# Fitting a nanobody to the helices of a GatB/YqeY protein

A tyrosine stands out from one helix of our site, the only aromatic ring among its aliphatic, polar and charged side chains. The target is a GatB/YqeY domain-containing protein from the Microgenomates group, and the binder is a nanobody.

Target sequence: MLSADRIKAEMVAAMKSGDALKVSVLRMLISALGYKQIDVQRDLTDEDVTVVVQNEAKKRREAIESFAKAGRTESVAKEKRELEILQAYLPK

Starting nanobody: QVKLEESGGGLVQAGGSLRLSCAASERKSRILASAWFRQAPGAEREFVAVILSGLGFTYYADSVKGRFTISRDNAKVTVYLQMNNLKREDTAVYFCAVTKQFDFSTDPDEYDYWGQGTQVTVSS

The predicted pose of the binder on its target:
């Protein structure tokens, strides 16, 4: 099963369960993937999905570092939760 | 300035099928989400289905899931709604709606452009 199919299915599940943070993260990810697919004008491969997810995860790791230095513990926790959601779509 | 034109409505017997089409104006607009809504007499507009361009992500109202299929022809900027096993409660004016934002919604207020609607009547 392609990674994009899993992301779409989990978006639907998050909407039905009312998981607002997961919906927010997956909506952003689906948007980024949608722009990528339109730009390349072909179906996305699992590698395309991985690159997009890796970029979004990198943003969260950088935010965590900045917030930790500033002592913003609640912001660190939020970024870590978002990072955890994104990491589910990366290869092990 | 996207203009939308629905077609394919009409009178059909219960259990039958119809295919609605929604053609967008020729401008190369980046329409990122397309949806169908319906409105029965005396009711508010009800979400039916949505499709995101590029990913094939679709989502359906529970009342139509398994019977209706939304699809899109990316080359023609045309959205379709295949309606199978129609029931009397499916009788309504069907509207297509689009947005240029990749932030789909079941809320009609989130859609930028609307068609004028096409009548679907399901007889017993």
């Amino acid at each position: 099963m392609l990674s994009a199919d899993r992301i779409k299915a989990e978006m639907v599940a998050a909407m039905k369960s009312g998981d607002a943070l997961k919906v927010s993260v997956l909506r952003m990810l689906i948007s980024a993937l949608g722009y990528k697919q339109i730009d390349v004008q072909r179906d996305l491969t699992d590698e395309d999905v991985t690159v997009v997810v890796q970029n979004e995860a990198k943003k969260r790791r950088e935010a965590i570092e900045s917030f930790a230095k500033a002592g913003r513990t609640e912001s660190v926790a939020k970024e870590k939760r978002e990072l955890e959601i994104l990491q589910a779509y990366l290869p092990k | 300035q996207v203009k939308l034109e629905e077609s394919g409505g009409g009178l059909v017997q219960a259990g039958g099928s119809l295919r609605l089409s929604c053609a967008a104006s020729e401008r190369k607009s980046r329409i990122l989400a397309s949806a169908w809504f319906r409105q029965a007499p005396g009711a508010e507009r009800e979400f039916v289905a949505v499709i995101l361009s590029g990913l094939g992500f679709t989502y359906y109202a529970d009342s139509v899931k398994g019977r209706f299929t939304i699809s899109r022809d990316n080359a023609k900027v045309t959205v379709y709604l295949q309606m199978n096993n129609l029931k009397r409660e499916d009788t309504a004016v069907y509207f297509c709606a689009v947005t240029k934002q990749f932030d789909f919604s079941t809320d009609p207020d989130e859609y930028d452009y609307w068609g004028q609607g096409t009548q679907v009547t399901v007889s017993s």

Nothing here is measured in a lab: structures and outcomes alike are computed predictions. Every mutation is in the binder, and numbering runs straight along each chain, without an antibody scheme. The starting design, our first running best, cannot be placed reliably on the target, so we cannot say what its residues touch.

## The CDR1 and CDR2 loops

What verdict would you give L55F/Y59A, which adds one aromatic ring to CDR2 and removes another? Neutral: predicted binding is flat. The placement stays uncertain, and we keep the starting design.

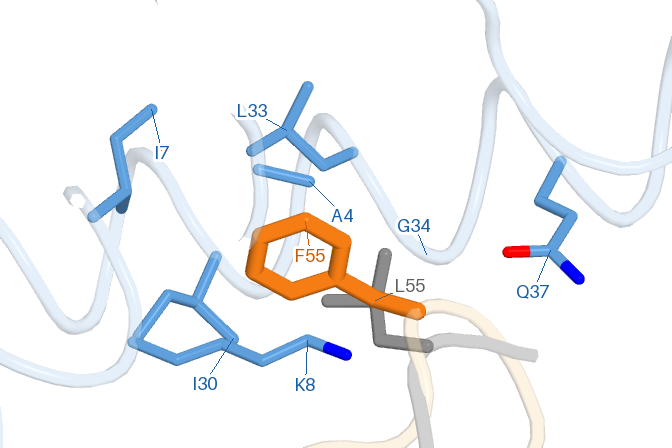
L55F is shown near target Ile30, Leu33 and Gln37, with the old side chain gray, the new one orange and target residues blue. In every panel, a dashed line is a polar contact in that particular model; the text follows the consensus of the predictions, so the two can differ.

Is binding lost with L55N, which trades that CDR2 leucine for a polar amide? Yes, predicted binding declines. The position may prefer a hydrophobic side chain, though there is no dependable structure to confirm it.

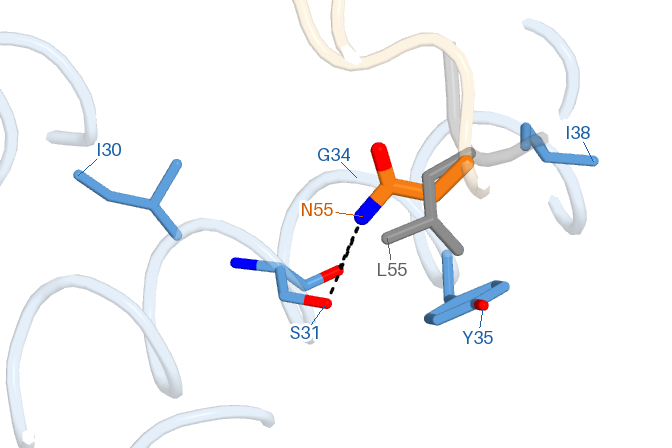
L55N near target Ser31, Gly34 and Tyr35, with the old binder laid onto the new pose.

Up, down or flat: binding after R30A/L52D, which takes a positive charge from CDR1 and puts a negative one in CDR2? Down, the prediction says. With no trustworthy contacts, we cannot apportion the blame.

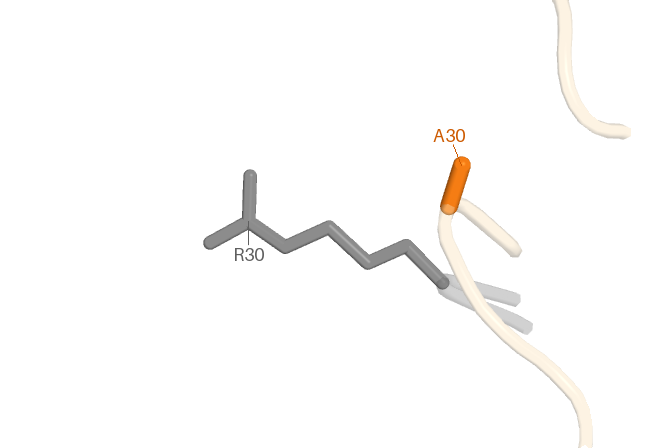
R30A, with the old binder laid onto the new pose and no target residue close enough to draw.

Is R30L, a hydrophobic replacement for that CDR1 arginine, favourable or unfavourable? Neither; it looks neutral in the prediction, and the binder remains unplaced.

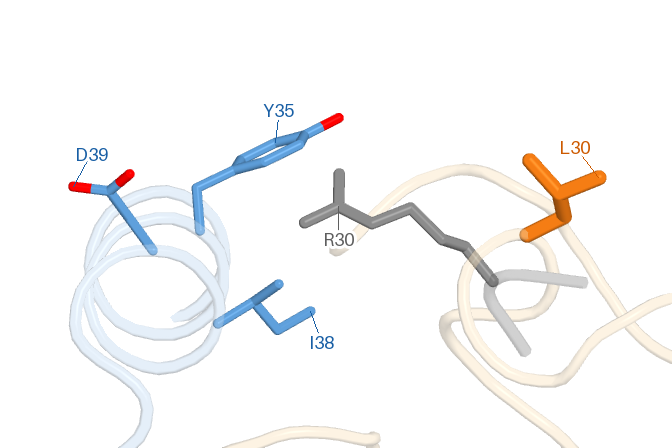
R30L near target Tyr35, Ile38 and Asp39.

How would you judge the small, polar alternative, R30S? Neutral: computed binding is flat, again without a settled pose. At this stage, position 30 seems indifferent to charge and size.

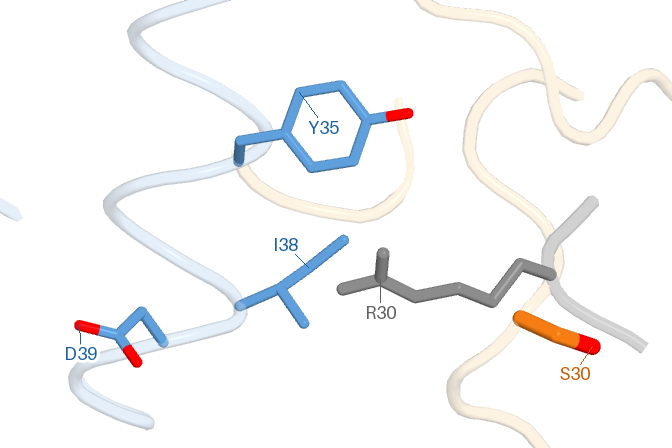
R30S near target Tyr35, Ile38 and Asp39.

Do we lose binding with L55A/Y59I, which shrinks both CDR2 side chains? Yes, it is predicted to fall. Less hydrophobic surface is a possible cause, but no reliable contacts are available to explain it.

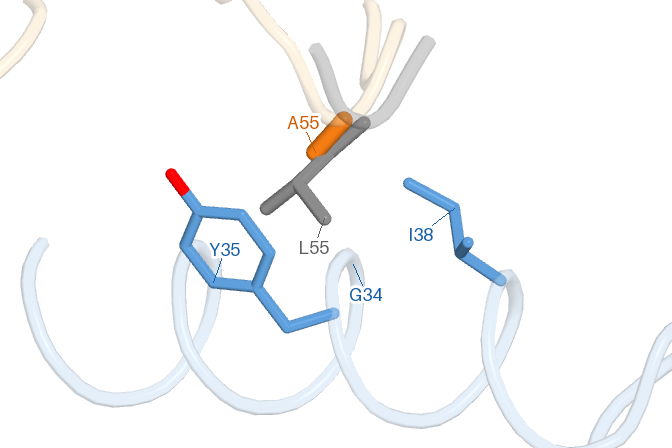
L55A near target Gly34, Tyr35 and Ile38, with the old binder laid onto the new pose.

## Around CDR3

Does binding go up, go down or stay flat with D103V, which replaces a CDR3 carboxylate with a small, branched hydrocarbon? Predicted binding goes up, and this variant becomes the running best. The binder now takes a definite position, yet Val103 makes no consistent contact with the target. Its effect may be indirect, perhaps through the shape of the loop that carries binder Phe102 and Phe104.

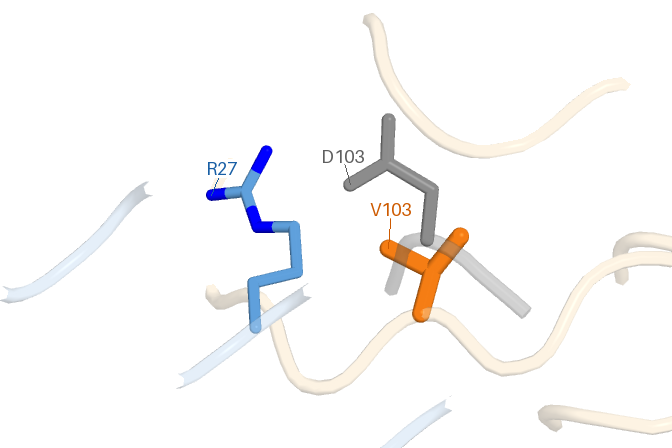
D103V near target Arg27.

Binder Lys100 only grazes target Tyr35. Would you call K100Q favourable or unfavourable? Neither: modelled binding is about the same, and lysine stays. Glutamine grazes the same ring, suggesting that the charge matters little.

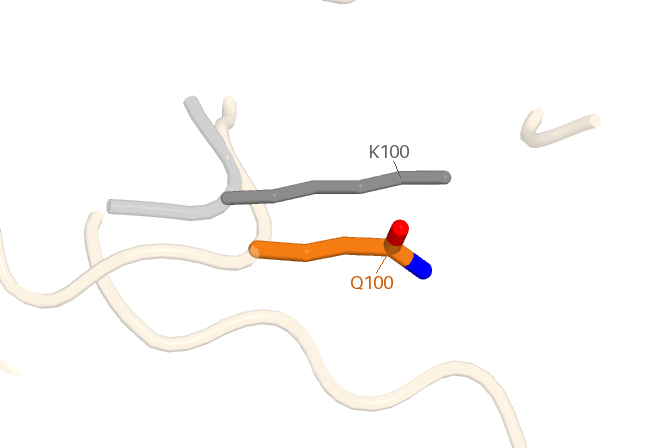
K100Q, with no target residue close enough to draw.

Neither Ser53 in CDR2 nor Val103 in CDR3 has a steady partner on the target. What is your verdict on S53G/V103D? Strongly unfavourable: predicted binding drops a long way. The defined pose disappears too. Restoring the original aspartate is the natural suspect, although glycine could also loosen CDR2.

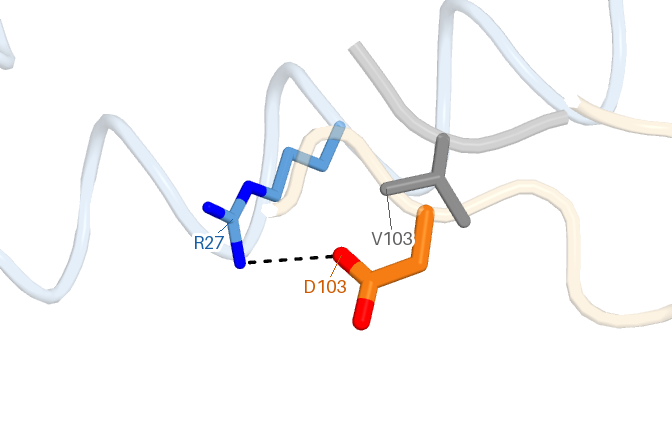
V103D near target Arg27.

## CDR1 and the target's tyrosine

Binder Leu32 rests against target Tyr35. Is binding lost with L32Y? No, it is predicted to be preserved. The new ring reaches target Ile38 as well as Tyr35, and binder Phe102 gains a backbone hydrogen bond with target Ser31. These extra contacts bring no clear advantage, so we keep leucine.

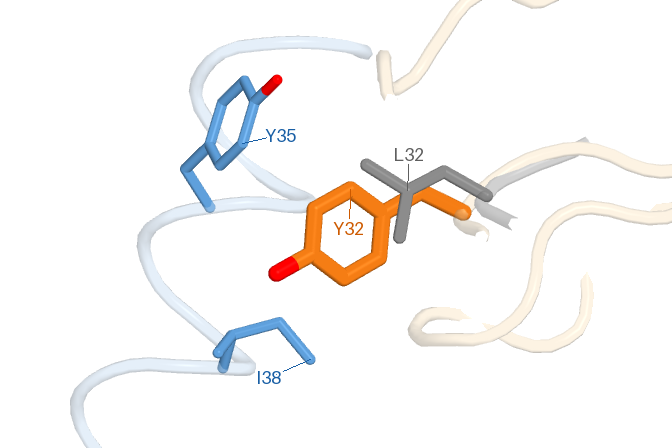
L32Y beside target Tyr35 and Ile38.

## CDR2 along the helices

Binder Leu52 brushes target Ile30, while binder Thr58 makes a backbone hydrogen bond with target Lys8. Up, down or flat after L52Y/T58W? Far down, by prediction, and the binder can no longer be placed with confidence. The large rings may crowd CDR2 away from the helices, but we cannot separate their effects.

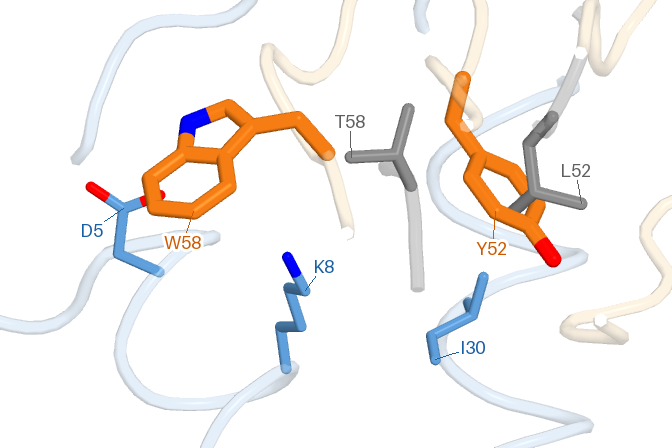
L52Y/T58W near target Asp5, Lys8 and Ile30.

Binder Gly54 and Leu55 both make backbone hydrogen bonds with target Gln37, and the leucine lies against target Leu33, Gly34 and Gln37. Is G54L/L55V favourable or unfavourable? Very unfavourable for predicted binding, with no reliable pose left. Valine may be too short to fill the leucine's place, or the loop may need its glycine; this pair alone cannot tell us.

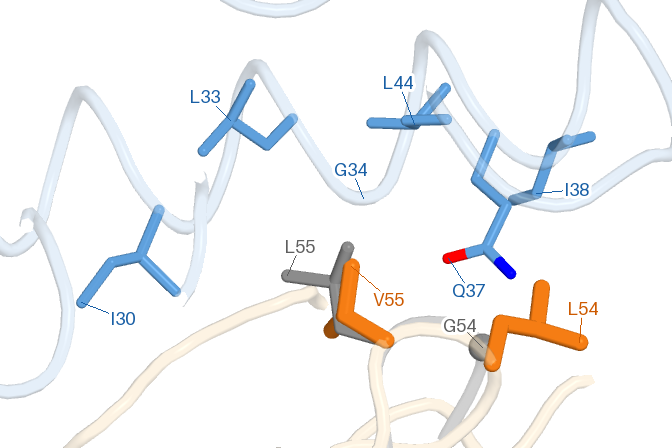
G54L/L55V near target Leu33, Gly34, Gln37 and Ile38.

What verdict does L55Y deserve, at that same spot over target Leu33, Gly34 and Gln37? Unfavourable: computed binding falls steeply, and the placement becomes uncertain. A helical glycine leaves a shallow hollow, which probably suits leucine better than a long ring with a polar tip. The neutral variant containing Phe55 says little about this fit, since it had no settled pose to lose.

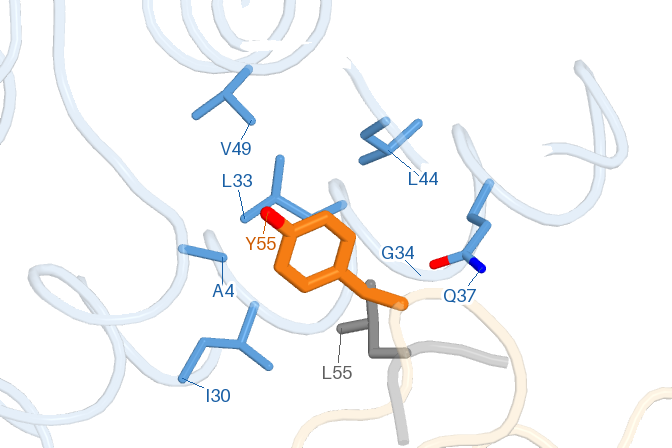
L55Y near target Ile30, Leu33, Gly34 and Gln37.

Binder Gly54 has its backbone bond with target Gln37, and Thr99 in CDR3 has no lasting target contact. Is binding lost with G54L/T99S? No, the prediction shows a gain, and both mutations join D103V in the running best.

Leu54 keeps the backbone bond and adds packing against target Gln37 and Ile38. Meanwhile, binder Leu55 loses its bond and packing with target Gln37, and binder Glu110 loses its salt bridge with target Arg27. Since Ser99 also lacks a steady contact, the new packing is the likelier benefit, though neither mutation is tested alone. Leucine is evidently tolerated at 54, which shifts suspicion for the G54L/L55V result towards the valine or the combination.

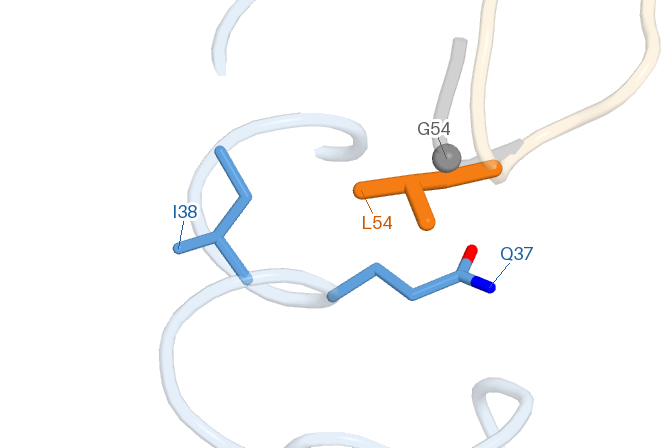
G54L beside target Gln37 and Ile38.

## Aromatic rings across the interface

In this background, binder Leu32 still leans on target Tyr35. Up, down or flat after L32Y? Flat, as modelled, so leucine stays. Tyrosine again extends to target Ile38, a reminder that touching more of the target need not improve a design.

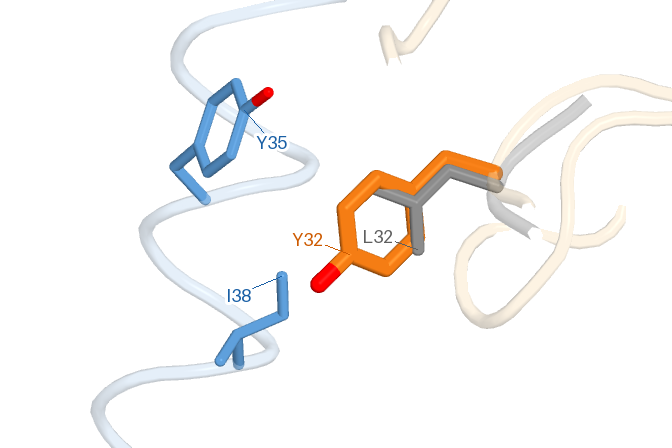
L32Y beside target Tyr35 and Ile38.

Phe104 in CDR3 sits against target Lys8, Met11 and Met15. Is F104L favourable or unfavourable? Unfavourable: expected binding declines. Leucine only skims target Met11, Met15 and Ile30. Binder Glu110 regains its salt bridge, but binder Leu54 stops packing against target Gln37. Flexible methionines mould well around aromatic rings, and the smaller leucine probably underfills this patch.

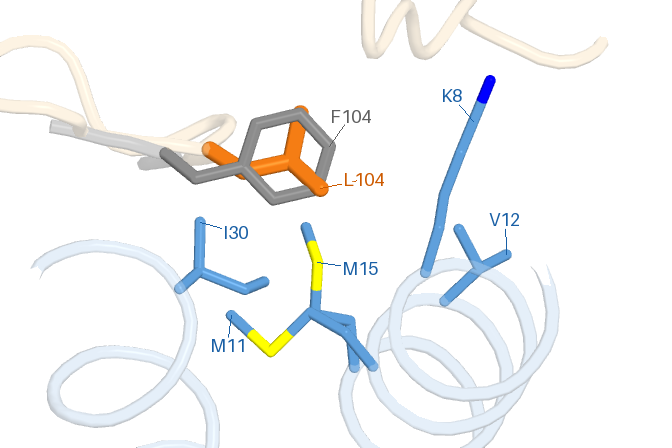
F104L near target Lys8, Met11, Met15 and Ile30.

Binder Leu32 contacts target Tyr35, and Phe57 in CDR2 lies against target Ala4, Lys8 and Ile30. Your verdict on L32F/F57Y? Strongly unfavourable for predicted binding. Phe32 meets target Ile38 instead of Tyr35, and binder Leu54 loses its packing with target Gln37. Tyr57 keeps the old ring's neighbours and even hydrogen-bonds to the backbone of target Ala4.

These contacts do not readily explain so large a drop. Because position 32 tolerates tyrosine, we might suspect the cost of burying a hydroxyl at 57, but neither mutation is isolated.

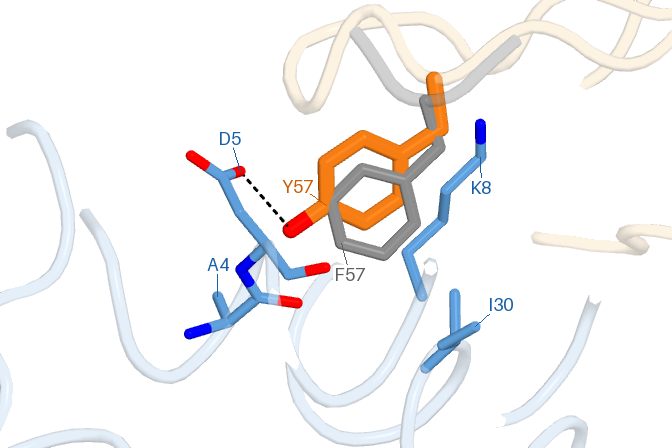
F57Y near target Ala4, Asp5, Lys8 and Ile30.

Tyr59 in CDR2 covers target Val12 and Met15. Is binding lost with Y59G? Yes, predicted binding falls sharply, and no dependable pose remains. Glycine probably both uncovers that hydrophobic patch and loosens the binder's backbone. The earlier Ala59 and Ile59 are poor comparisons, since each came with another mutation in an unplaced binder.

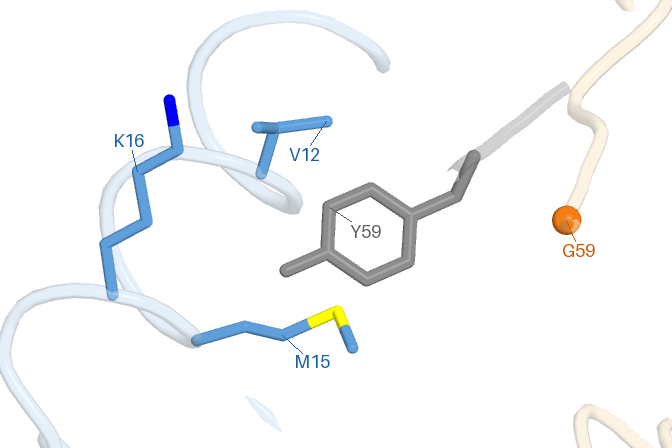
Y59G near target Val12, Met15 and Lys16.

## Beside target Gln37 and Ile38

Binder Leu54 lies against target Gln37 and Ile38, with a backbone hydrogen bond to the glutamine. Up, down or flat after L54I, which merely moves a branch in the side chain? Up, in the prediction, making this the running best. Isoleucine keeps the same contacts, and binder Leu55 once more packs against target Gln37. Branching nearer the backbone may let these neighbours sit on the helix together.

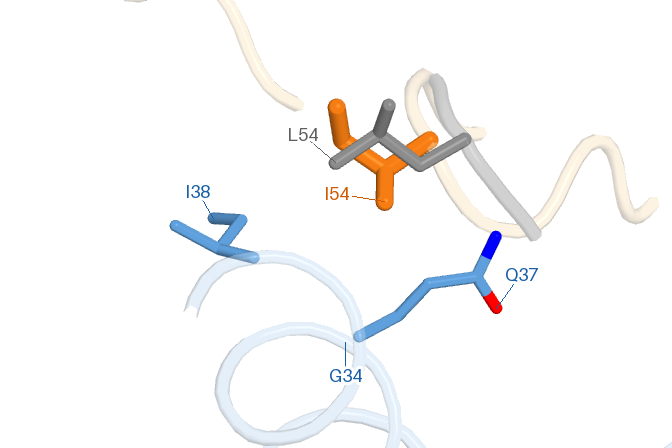
L54I near target Gly34, Gln37 and Ile38.

## The whole interface

The best design overall carries G54I/T99S/D103V. It is predicted to bind far better than the start, with moderate confidence in the modelled interface.

Final nanobody: QVKLEESGGGLVQAGGSLRLSCAASERKSRILASAWFRQAPGAEREFVAVILSILGFTYYADSVKGRFTISRDNAKVTVYLQMNNLKREDTAVYFCAVSKQFVFSTDPDEYDYWGQGTQVTVSS

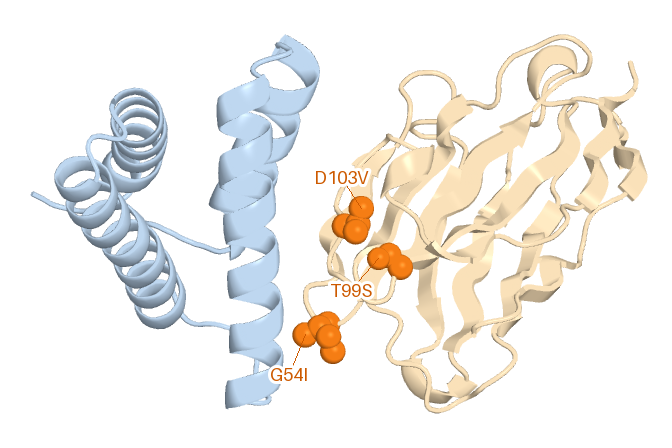
The final complex, with the target pale blue, the binder pale orange and side chains that differ from the start as orange spheres.

So what does this target want from a binder? Along the helix running through target Ile30 to Ile38, the predictions favour aliphatic side chains in CDR2: isoleucine at 54, with its backbone bond to target Gln37, and leucine at 55. Binder Leu32 and Phe102 meet target Tyr35 on the same helix, and tyrosine does about as well as leucine at 32.

Towards the target helix bearing Lys8, Met11, Val12 and Met15, the predictions favour keeping the binder's aromatic Phe57, Tyr59 and Phe104, with Thr58 supplying a backbone bond. They prefer valine to aspartate at binder position 103, even without a steady contact. Binder Glu110 pairs with target Arg27, while framework Lys65 sits near the like-charged target Lys16, but no variant tests either binder position.

The predictions argue against shrinking the rings at binder positions 59 and 104, putting asparagine or tyrosine at 55, enlarging 52 and 58 together, and combining Phe32 with Tyr57. Overall, they favour hydrophobic side chains whose size and branching match the helical surface.